Reshaping a minibinder for a fructose transporter subunit

The starting design is a 63-residue minibinder that lays two helices against its target, the PTS fructose transporter subunit IIA of a Poribacteria bacterium. All structures and binding changes here come from a computational model, not from measurement.

Starting design: SEEEMEAYLERLKKEMMEALKEEFRGVDVGSEEAKKRIEKYKKLIDETLEEIKKILEKEMAEQ

Target: MELSEALNVSRITLDLQSGDKQAAIRELAQLAGDHGPLADVAGYVESVIEREFLLSTGVGRGVAIPHAQSGAATGLSCCLGVSRAGIDFESIDDEPVHIVCMIVAEEGSDAAYLLLLSRISRLFAQRHVRQQVLRAASPEDLLAAIRAAEAADLAD

In silico complex, binder last:
């Protein structure tokens, strides 16, 4: 599964309101509850926060990838949020996080979960992808930029 | 810098390894099926990190 297949425009926000990582995780989980496969928002948030305590997903370069497999979720999907102000995710490079890509996964998602995390990591390792996401004027533009980056990777 | 690249790759490896552990939470990891799946996923992680390293090296060379 490509990231663009795990997203849709209703699970993308260009204006994360939250100022800290727990609040950002809750805000994105609410999108998944409103527009996706997440019936138990509070239970899922607990799982992601617990996972985040083990090892922060602020991997550097302004990106965080909060994730957990949980019985509160159905299927495999993503929420993506852009924070203009930046959020402290305790990233290894001490940079604020501006792109939060949360994976919402049911238990036993198998290889699909790890593959999706790997693809997100590879996409956002690319500076031009991060720049296009940050410059997007709408969720539709953001999703189109992700699709274009994925198509370019496959052509290689 | 190369030091920053190595730290980034090491963090990504740790994140993917934690995801791997989560995938097998509550699974009997002693079974032959589980062992084969774990090795397959470790290979996926290593291949992903090599691809990311190439991306970062290319970007450093273009500066």
């Amino acid at each position: 599964m490509e990231l663009s297949e795990a997203l849709n425009v209703s699970r993308i926000t260009l204006d994360l309101q939250s100022g800290d990582k727990q609040a950002a995780i809750r805000e994105l989980a609410q999108l998944a509850g409103d527009h996706g496969p997440l019936a138990d928002v509070a239970g899922y948030v607990e799982s992601v926060i617990e996972r985040e305590f083990l090892l922060s997903t602020g991997v550097g370069r302004g990106v965080a990838i909060p994730h957990a497999q949980s019985g509160a979720a159905t299927g495999l999907s993503c929420c993506l949020g852009v924070s203009r102000a930046g959020i402290d995710f305790e990233s290894i490079d001490d940079e604020p996080v501006h792109i939060v890509c949360m994976i919402v996964a049911e238990e036993g998602s198998d290889a699909a979960y790890l593959l999706l995390l790997s693809r997100i990591s590879r996409l956002f390792a690319q500076r031009h992808v991060r720049q296009q996401v940050l410059r997007a004027a709408s969720p539709e533009d953001l999703l189109a930029a992700i699709r274009a980056a994925e198509a370019a990777d496959l052509a290689d | 810098s190369e030091e920053e690249m190595e730290a980034y790759l090491e963090r990504l490896k740790k994140e993917m390894m934690e995801a791997l552990k989560e995938e097998f939470r509550g699974v009997d990891v002693g079974s032959e099926e589980a062992k084969k799946r774990i090795e397959k996923y470790k290979k996926l992680i290593d291949e992903t990190l090599e691809e990311i390293k190439k991306i970062l090296e290319k970007e450093m060379a273009e500066q």

The binder's first helix follows the target loop from L55 to R61, pairs its E15 with target R51, and reaches target Q69 through E22 and E23. Its second helix runs along the target from D110 to R127. Substitutions always refer to the binder, and each mutant is made from and compared with the working design, the best so far.

What does M16W+E23K do to the starting design? Predicted binding is much weaker. Binder M16 had rested against target L117, while binder E23 had hydrogen-bonded to target Q69 and the backbone of D110. The mutant cannot be placed reliably, so there are no new contacts to explain the loss. Tryptophan may be too bulky, but the charge reversal could also matter.

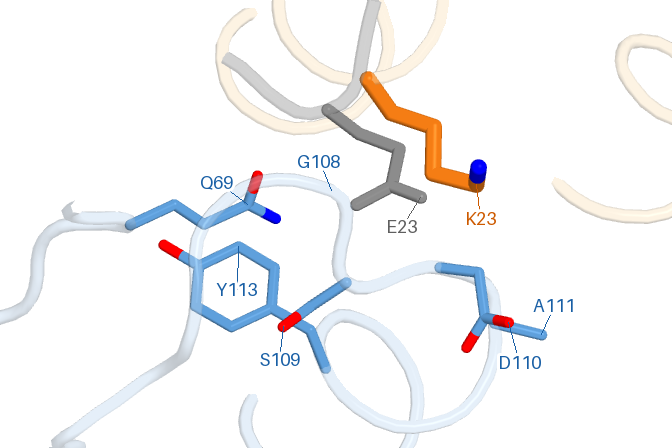
E23K near target Q69, D110 and Y113, with the old side chain gray, the new one orange and target residues blue. The close-ups each come from a single predicted structure, whose polar contacts are dashed; the text goes by what most predictions agree on, which may be fewer bonds.

How does E18I+L56V fare? Predicted binding is stronger, and this becomes the working design. Where binder E18 touched only target R51, isoleucine also reaches L54 and L55, a pair of leucines that plausibly suits a nonpolar partner. Binder K14 gains contact with target L55 too. On the second helix, V56 settles against target R61, which the leucine only grazed. Either substitution could supply the gain.

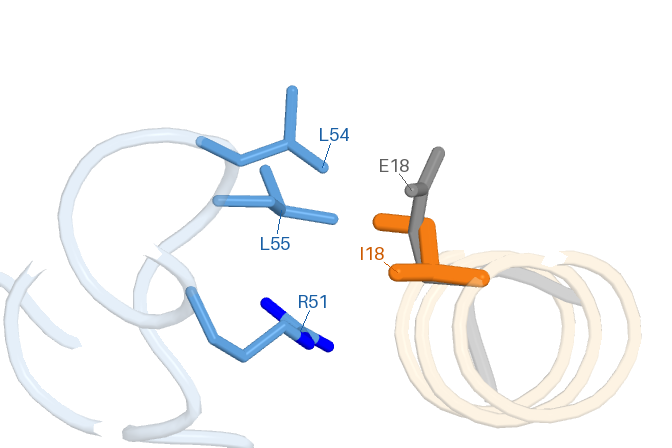
E18I beside target R51, L54 and L55.

What follows from Y8F+E22S, both on the first helix? The mutant has much weaker predicted binding. Binder F8 keeps the tyrosine's contacts with target V59 and R61. Binder S22 hydrogen-bonds to target Q69, but gives up the glutamate's bond to Y113 and its packing against A68, Q69 and Y113. Serine's short reach seems the likelier cause, though the missing tyrosine hydroxyl may contribute.

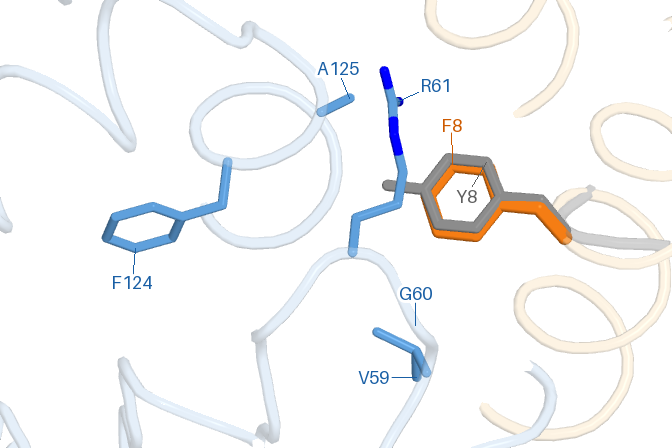
Y8F among target V59, G60 and R61.

On the second helix, what is the effect of Y41R+E51K? Predicted binding is far weaker. Binder R41 still lies against target A111 and L114 but lacks the tyrosine's hydrogen bond to the A111 backbone. Binder K51 puts a positive charge beside target R122, where glutamate made a salt bridge. Trading attraction for repulsion is a reasonable explanation, although the pair does not isolate it.

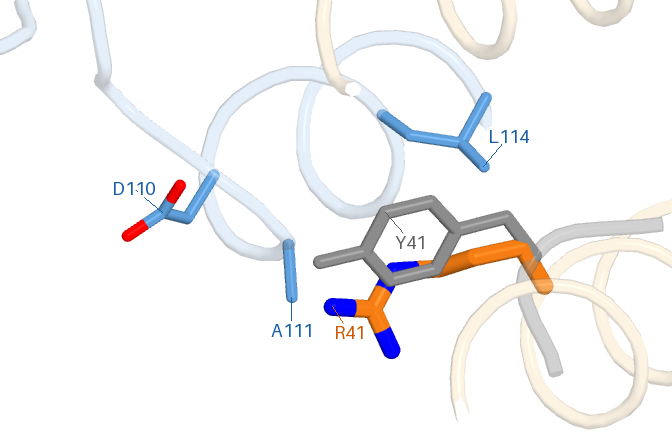
Y41R next to target D110, A111 and L114.

What happens when two glutamates are replaced in E15V+E23S? The result is stronger predicted binding, and both substitutions join the working design. Binder V15 retains contact only with target T57, surrendering a salt bridge to R51, while binder R11 gains a hydrogen bond to the backbone of target G58. Binder S23 still bonds to target Q69 and no longer holds a negative charge beside D110. Relief of that repulsion may help, as may avoiding the cost of stripping water from a charge at position 15.

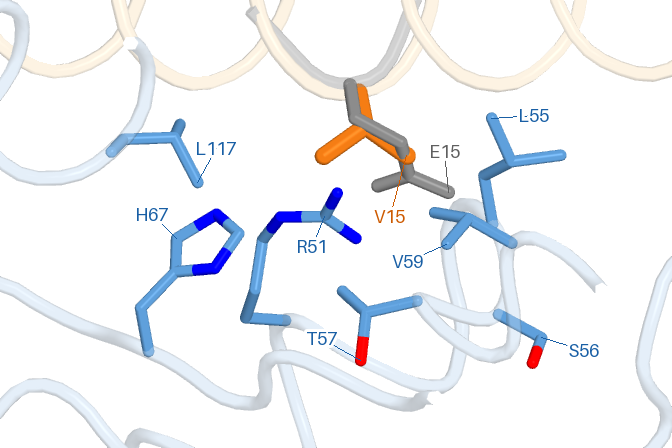
E15V with target R51, L55, T57 and V59.

How does V15Q+I18R+Y41V+I55T compare? Its predicted binding is much weaker. Binder Q15 adds hydrogen bonds to the target backbone at L55 and S56, but binder R18 abandons the leucine pair and faces the like charge of target R51. Binder V41 loses target A111, and binder T55 loses target R122. The new bonds apparently cannot offset these combined losses.

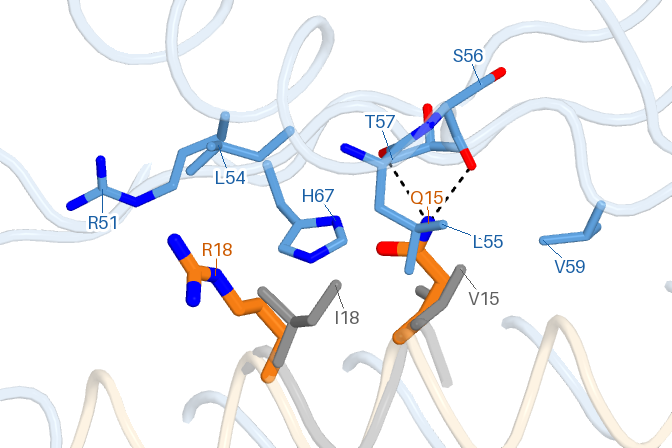
V15Q+I18R alongside target R51, L54, L55, S56 and T57.

Where does I55L+E59D leave the design? Predicted binding is about the same, so neither substitution is kept. Binder L55 touches target R122 and Q126 as isoleucine did. The shorter binder D59 loses the salt bridge to target R61 but still hydrogen-bonds to R127, suggesting that this bridge is dispensable.

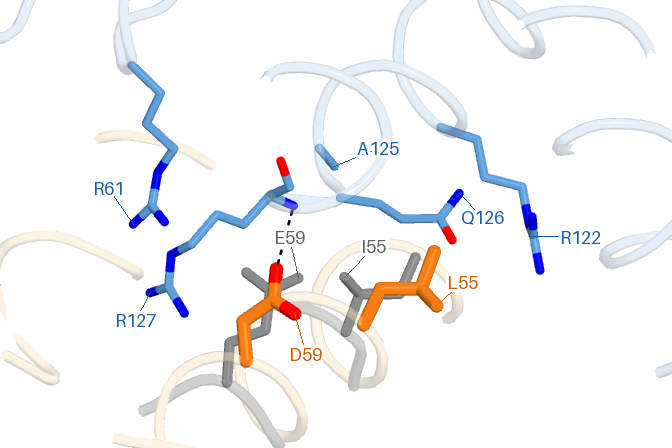
I55L+E59D near target R61, R122, Q126 and R127.

What comes of E22S+R37N+I52E+I55T? Predicted binding is weaker. Binder S22 again lets go of target A68 and Y113, binder N37 lacks the arginine's salt bridge to target D110, and binder T55 trades target R122 for A125. Binder E52 keeps the isoleucine's neighbours and adds hydrogen bonds to target S121 and the R122 backbone, though a charge in a packed position may be costly. No single substitution can be blamed.

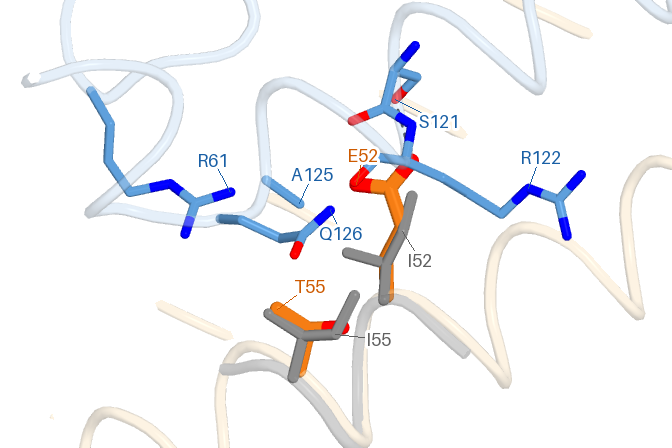
I52E+I55T facing target S121, R122, A125 and Q126.

How does the interface respond to R11H+I45V? There is little change in predicted binding, and the working design stands. Binder H11 preserves the arginine's packing against target L55, V59 and I92 and its bond to the S56 backbone, dropping the one to G58. Binder V45 hardly reaches target L114. Neither lost contact seems essential, though a new hydrogen bond from binder T48 to target S118 may compensate.

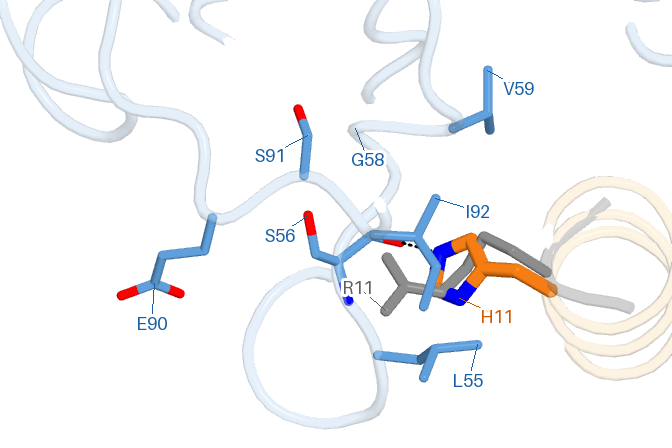
R11H amid target L55, S56, G58, V59 and I92.

What about R11Q+L44E? Predicted binding holds roughly level, and the pair is not adopted. Glutamine at binder position 11 makes the same contacts as histidine did, so a positive charge seems unnecessary there. Binder E44 gives up the leucine's packing against target L114 and L115, and binder Y41 loses its bond to target A111. The contacts do not explain why this costs so little.

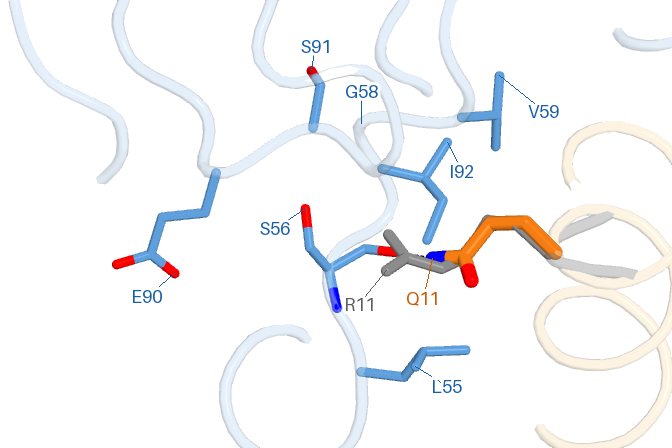
R11Q beside target L55, S56, V59 and I92.

What does S23P+L44M+I45R+I55Y bring? Predicted binding becomes far weaker, and no dependable bound arrangement emerges. The replaced residues had touched target Q69, D110, L114, L115, R122 and Q126. Proline could disturb the binder's first helix, and arginine or tyrosine could fit poorly where isoleucines sat, but without new contacts these remain guesses.

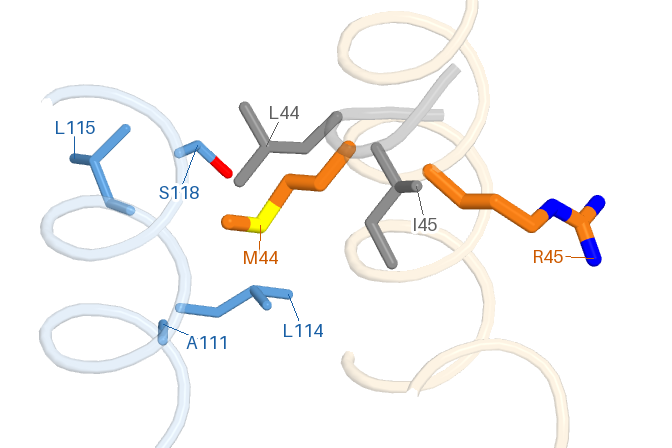
L44M+I45R laid onto the working design's pose, near target A111, L114, L115 and S118.

How does Y8Q+T48H turn out? It gives weaker predicted binding. Binder Q8 hydrogen-bonds to target R61 and reaches I92, but loses the aromatic ring's packing against V59 and R61. Binder H48 keeps the threonine's contact with target S118, adds a bond to its backbone and touches R122, while binder L44 and I45 lose target L114. Perhaps the added polar contacts come at the expense of a close fit.

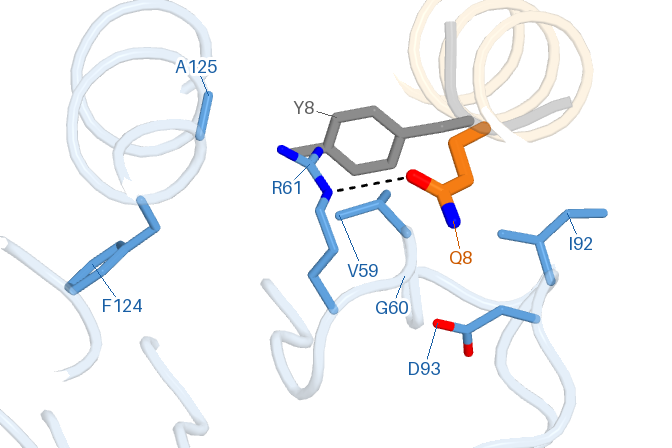
Y8Q with target V59, G60, R61 and I92.

What if two side chains are shortened, as in I18V+V56A? Predicted binding is essentially unchanged, so the working design stays. Binder V18 holds target R51 but loses L54 and L55, and binder A56 only brushes target R61. This tempers the earlier reading of E18I+L56V: removing glutamate or shrinking leucine may have mattered more than the contacts gained.

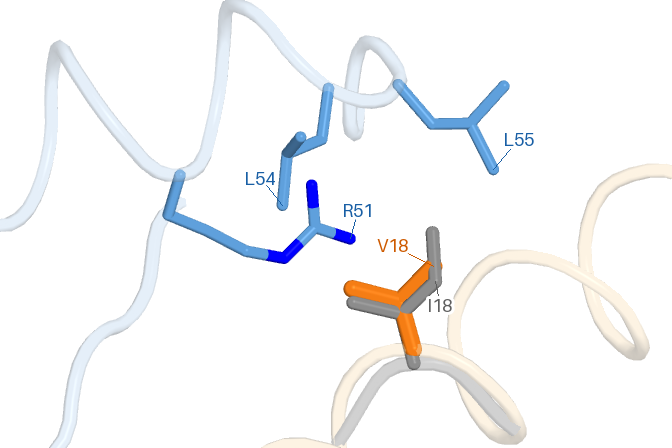
I18V opposite target R51, L54 and L55.

How does E2L+M16L+L20M+E39K perform? Predicted binding comes out stronger, and all four substitutions enter the working design. Binder L16 keeps the methionine's contacts with target L117 and S118, while the longer binder M20 rests against target L114, which leucine scarcely reached. Binder S23 also gains a hydrogen bond to target D110. Better nonpolar packing is a plausible cause, but binder positions 2 and 39, without lasting target contact before or after, could act indirectly.

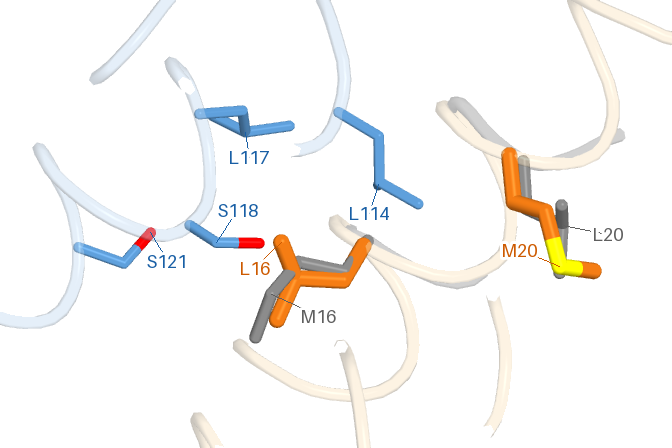
M16L+L20M by target L114, L117, S118 and S121.

What is the outcome of Y8M+Y41L+E51R+E59Y? Much weaker predicted binding results. Binder M8 exchanges target V59 and G60 for I92, and binder L41 cannot make the tyrosine's bond to target A111. Binder Y59 hydrogen-bonds to target H128 in place of the R127 backbone. Binder R51 finds a salt bridge with target D153 but confronts R122 with a like charge. Repulsion is again suspected, although both charge reversals at binder position 51 come with a replacement of Y41.

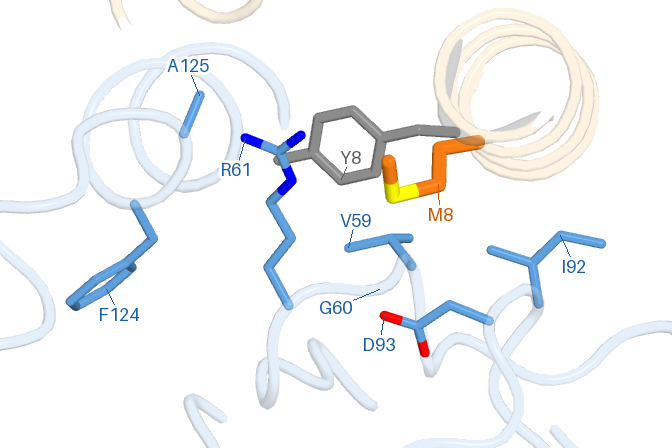
Y8M near target V59, G60, R61 and I92.

What difference does E33D+V56L make? Predicted binding barely moves, and the working design is retained. Binder position 33 makes no persistent target contact with either acid. Restoring leucine at binder position 56 leaves only glancing contact with target R61 and A125, so the valine's closer packing appears to count for little here.

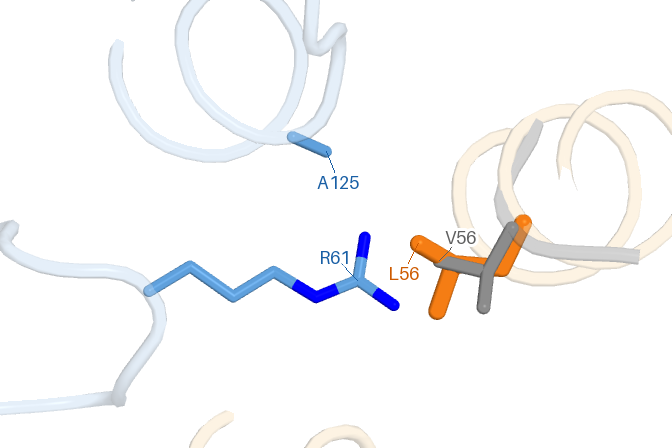
V56L next to target R61 and A125.

What happens when two arginines become histidines in R11H+R37H? Predicted binding is weaker, and the mutant is set aside. Binder H11 again keeps most of its contacts while losing the bond to target G58. Binder H37 loses the salt bridge to target D110. Because R11H was tolerated earlier, R37H is the likelier cause, though the surrounding sequence differs.

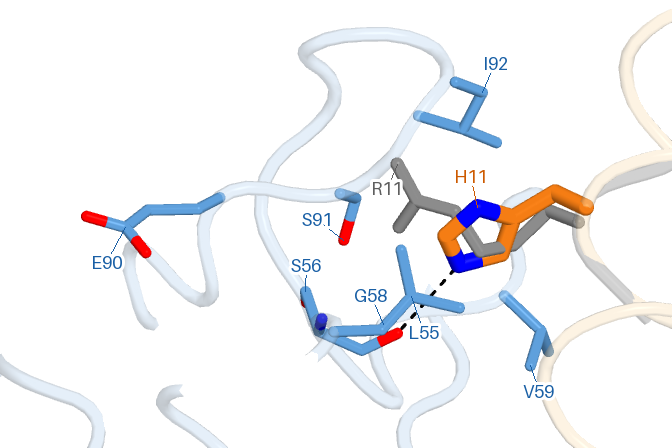
R11H with target L55, S56, G58, V59 and I92.

The best design overall is therefore the working design carrying E2L+E15V+M16L+E18I+L20M+E23S+E39K+L56V. Its predicted binding is much stronger than that of the starting design, and its interface is modelled with confidence.

Final design: SLEEMEAYLERLKKVLMIAMKESFRGVDVGSEEAKKRIKKYKKLIDETLEEIKKIVEKEMAEQ

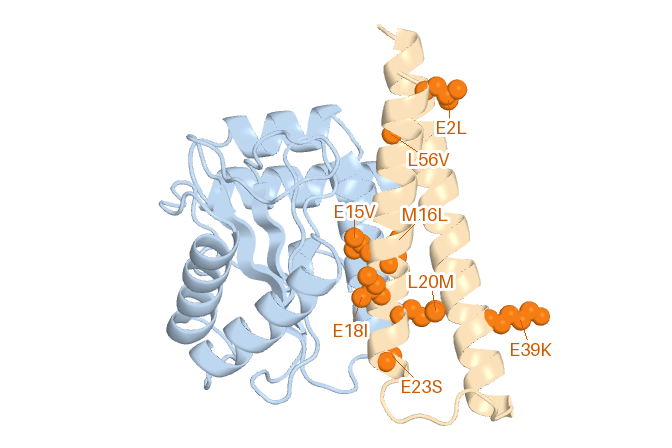
The whole final complex, with the target pale blue, the binder pale orange and side chains that differ from the start as orange spheres.

For this target, the predictions favor a nonpolar face bordered by matched polar groups. On the binder's first helix, that means tyrosine at 8 against target V59 to R61, and medium-sized nonpolar side chains at 15, 16, 18 and 20 against target T57, L117, R51 and L114 respectively. They also favor glutamate at binder position 22, reaching target Q69 and Y113, and a small neutral hydrogen-bonding residue at 23. On the second helix, they favor arginine at 37 for target D110, tyrosine at 41 for target A111 and L114, glutamate at 51 for target R122, and branched nonpolar residues at 52 and 55. Binder positions 11, 44, 45, 56 and 59 tolerate some variation.

Since the substitutions come in groups, each preference is an inference. With that caution, the predictions argue against positive charges facing target R51 or R122, shortening binder E22 or R37, replacing binder Y8 or Y41, and giving up close packing merely to add hydrogen bonds.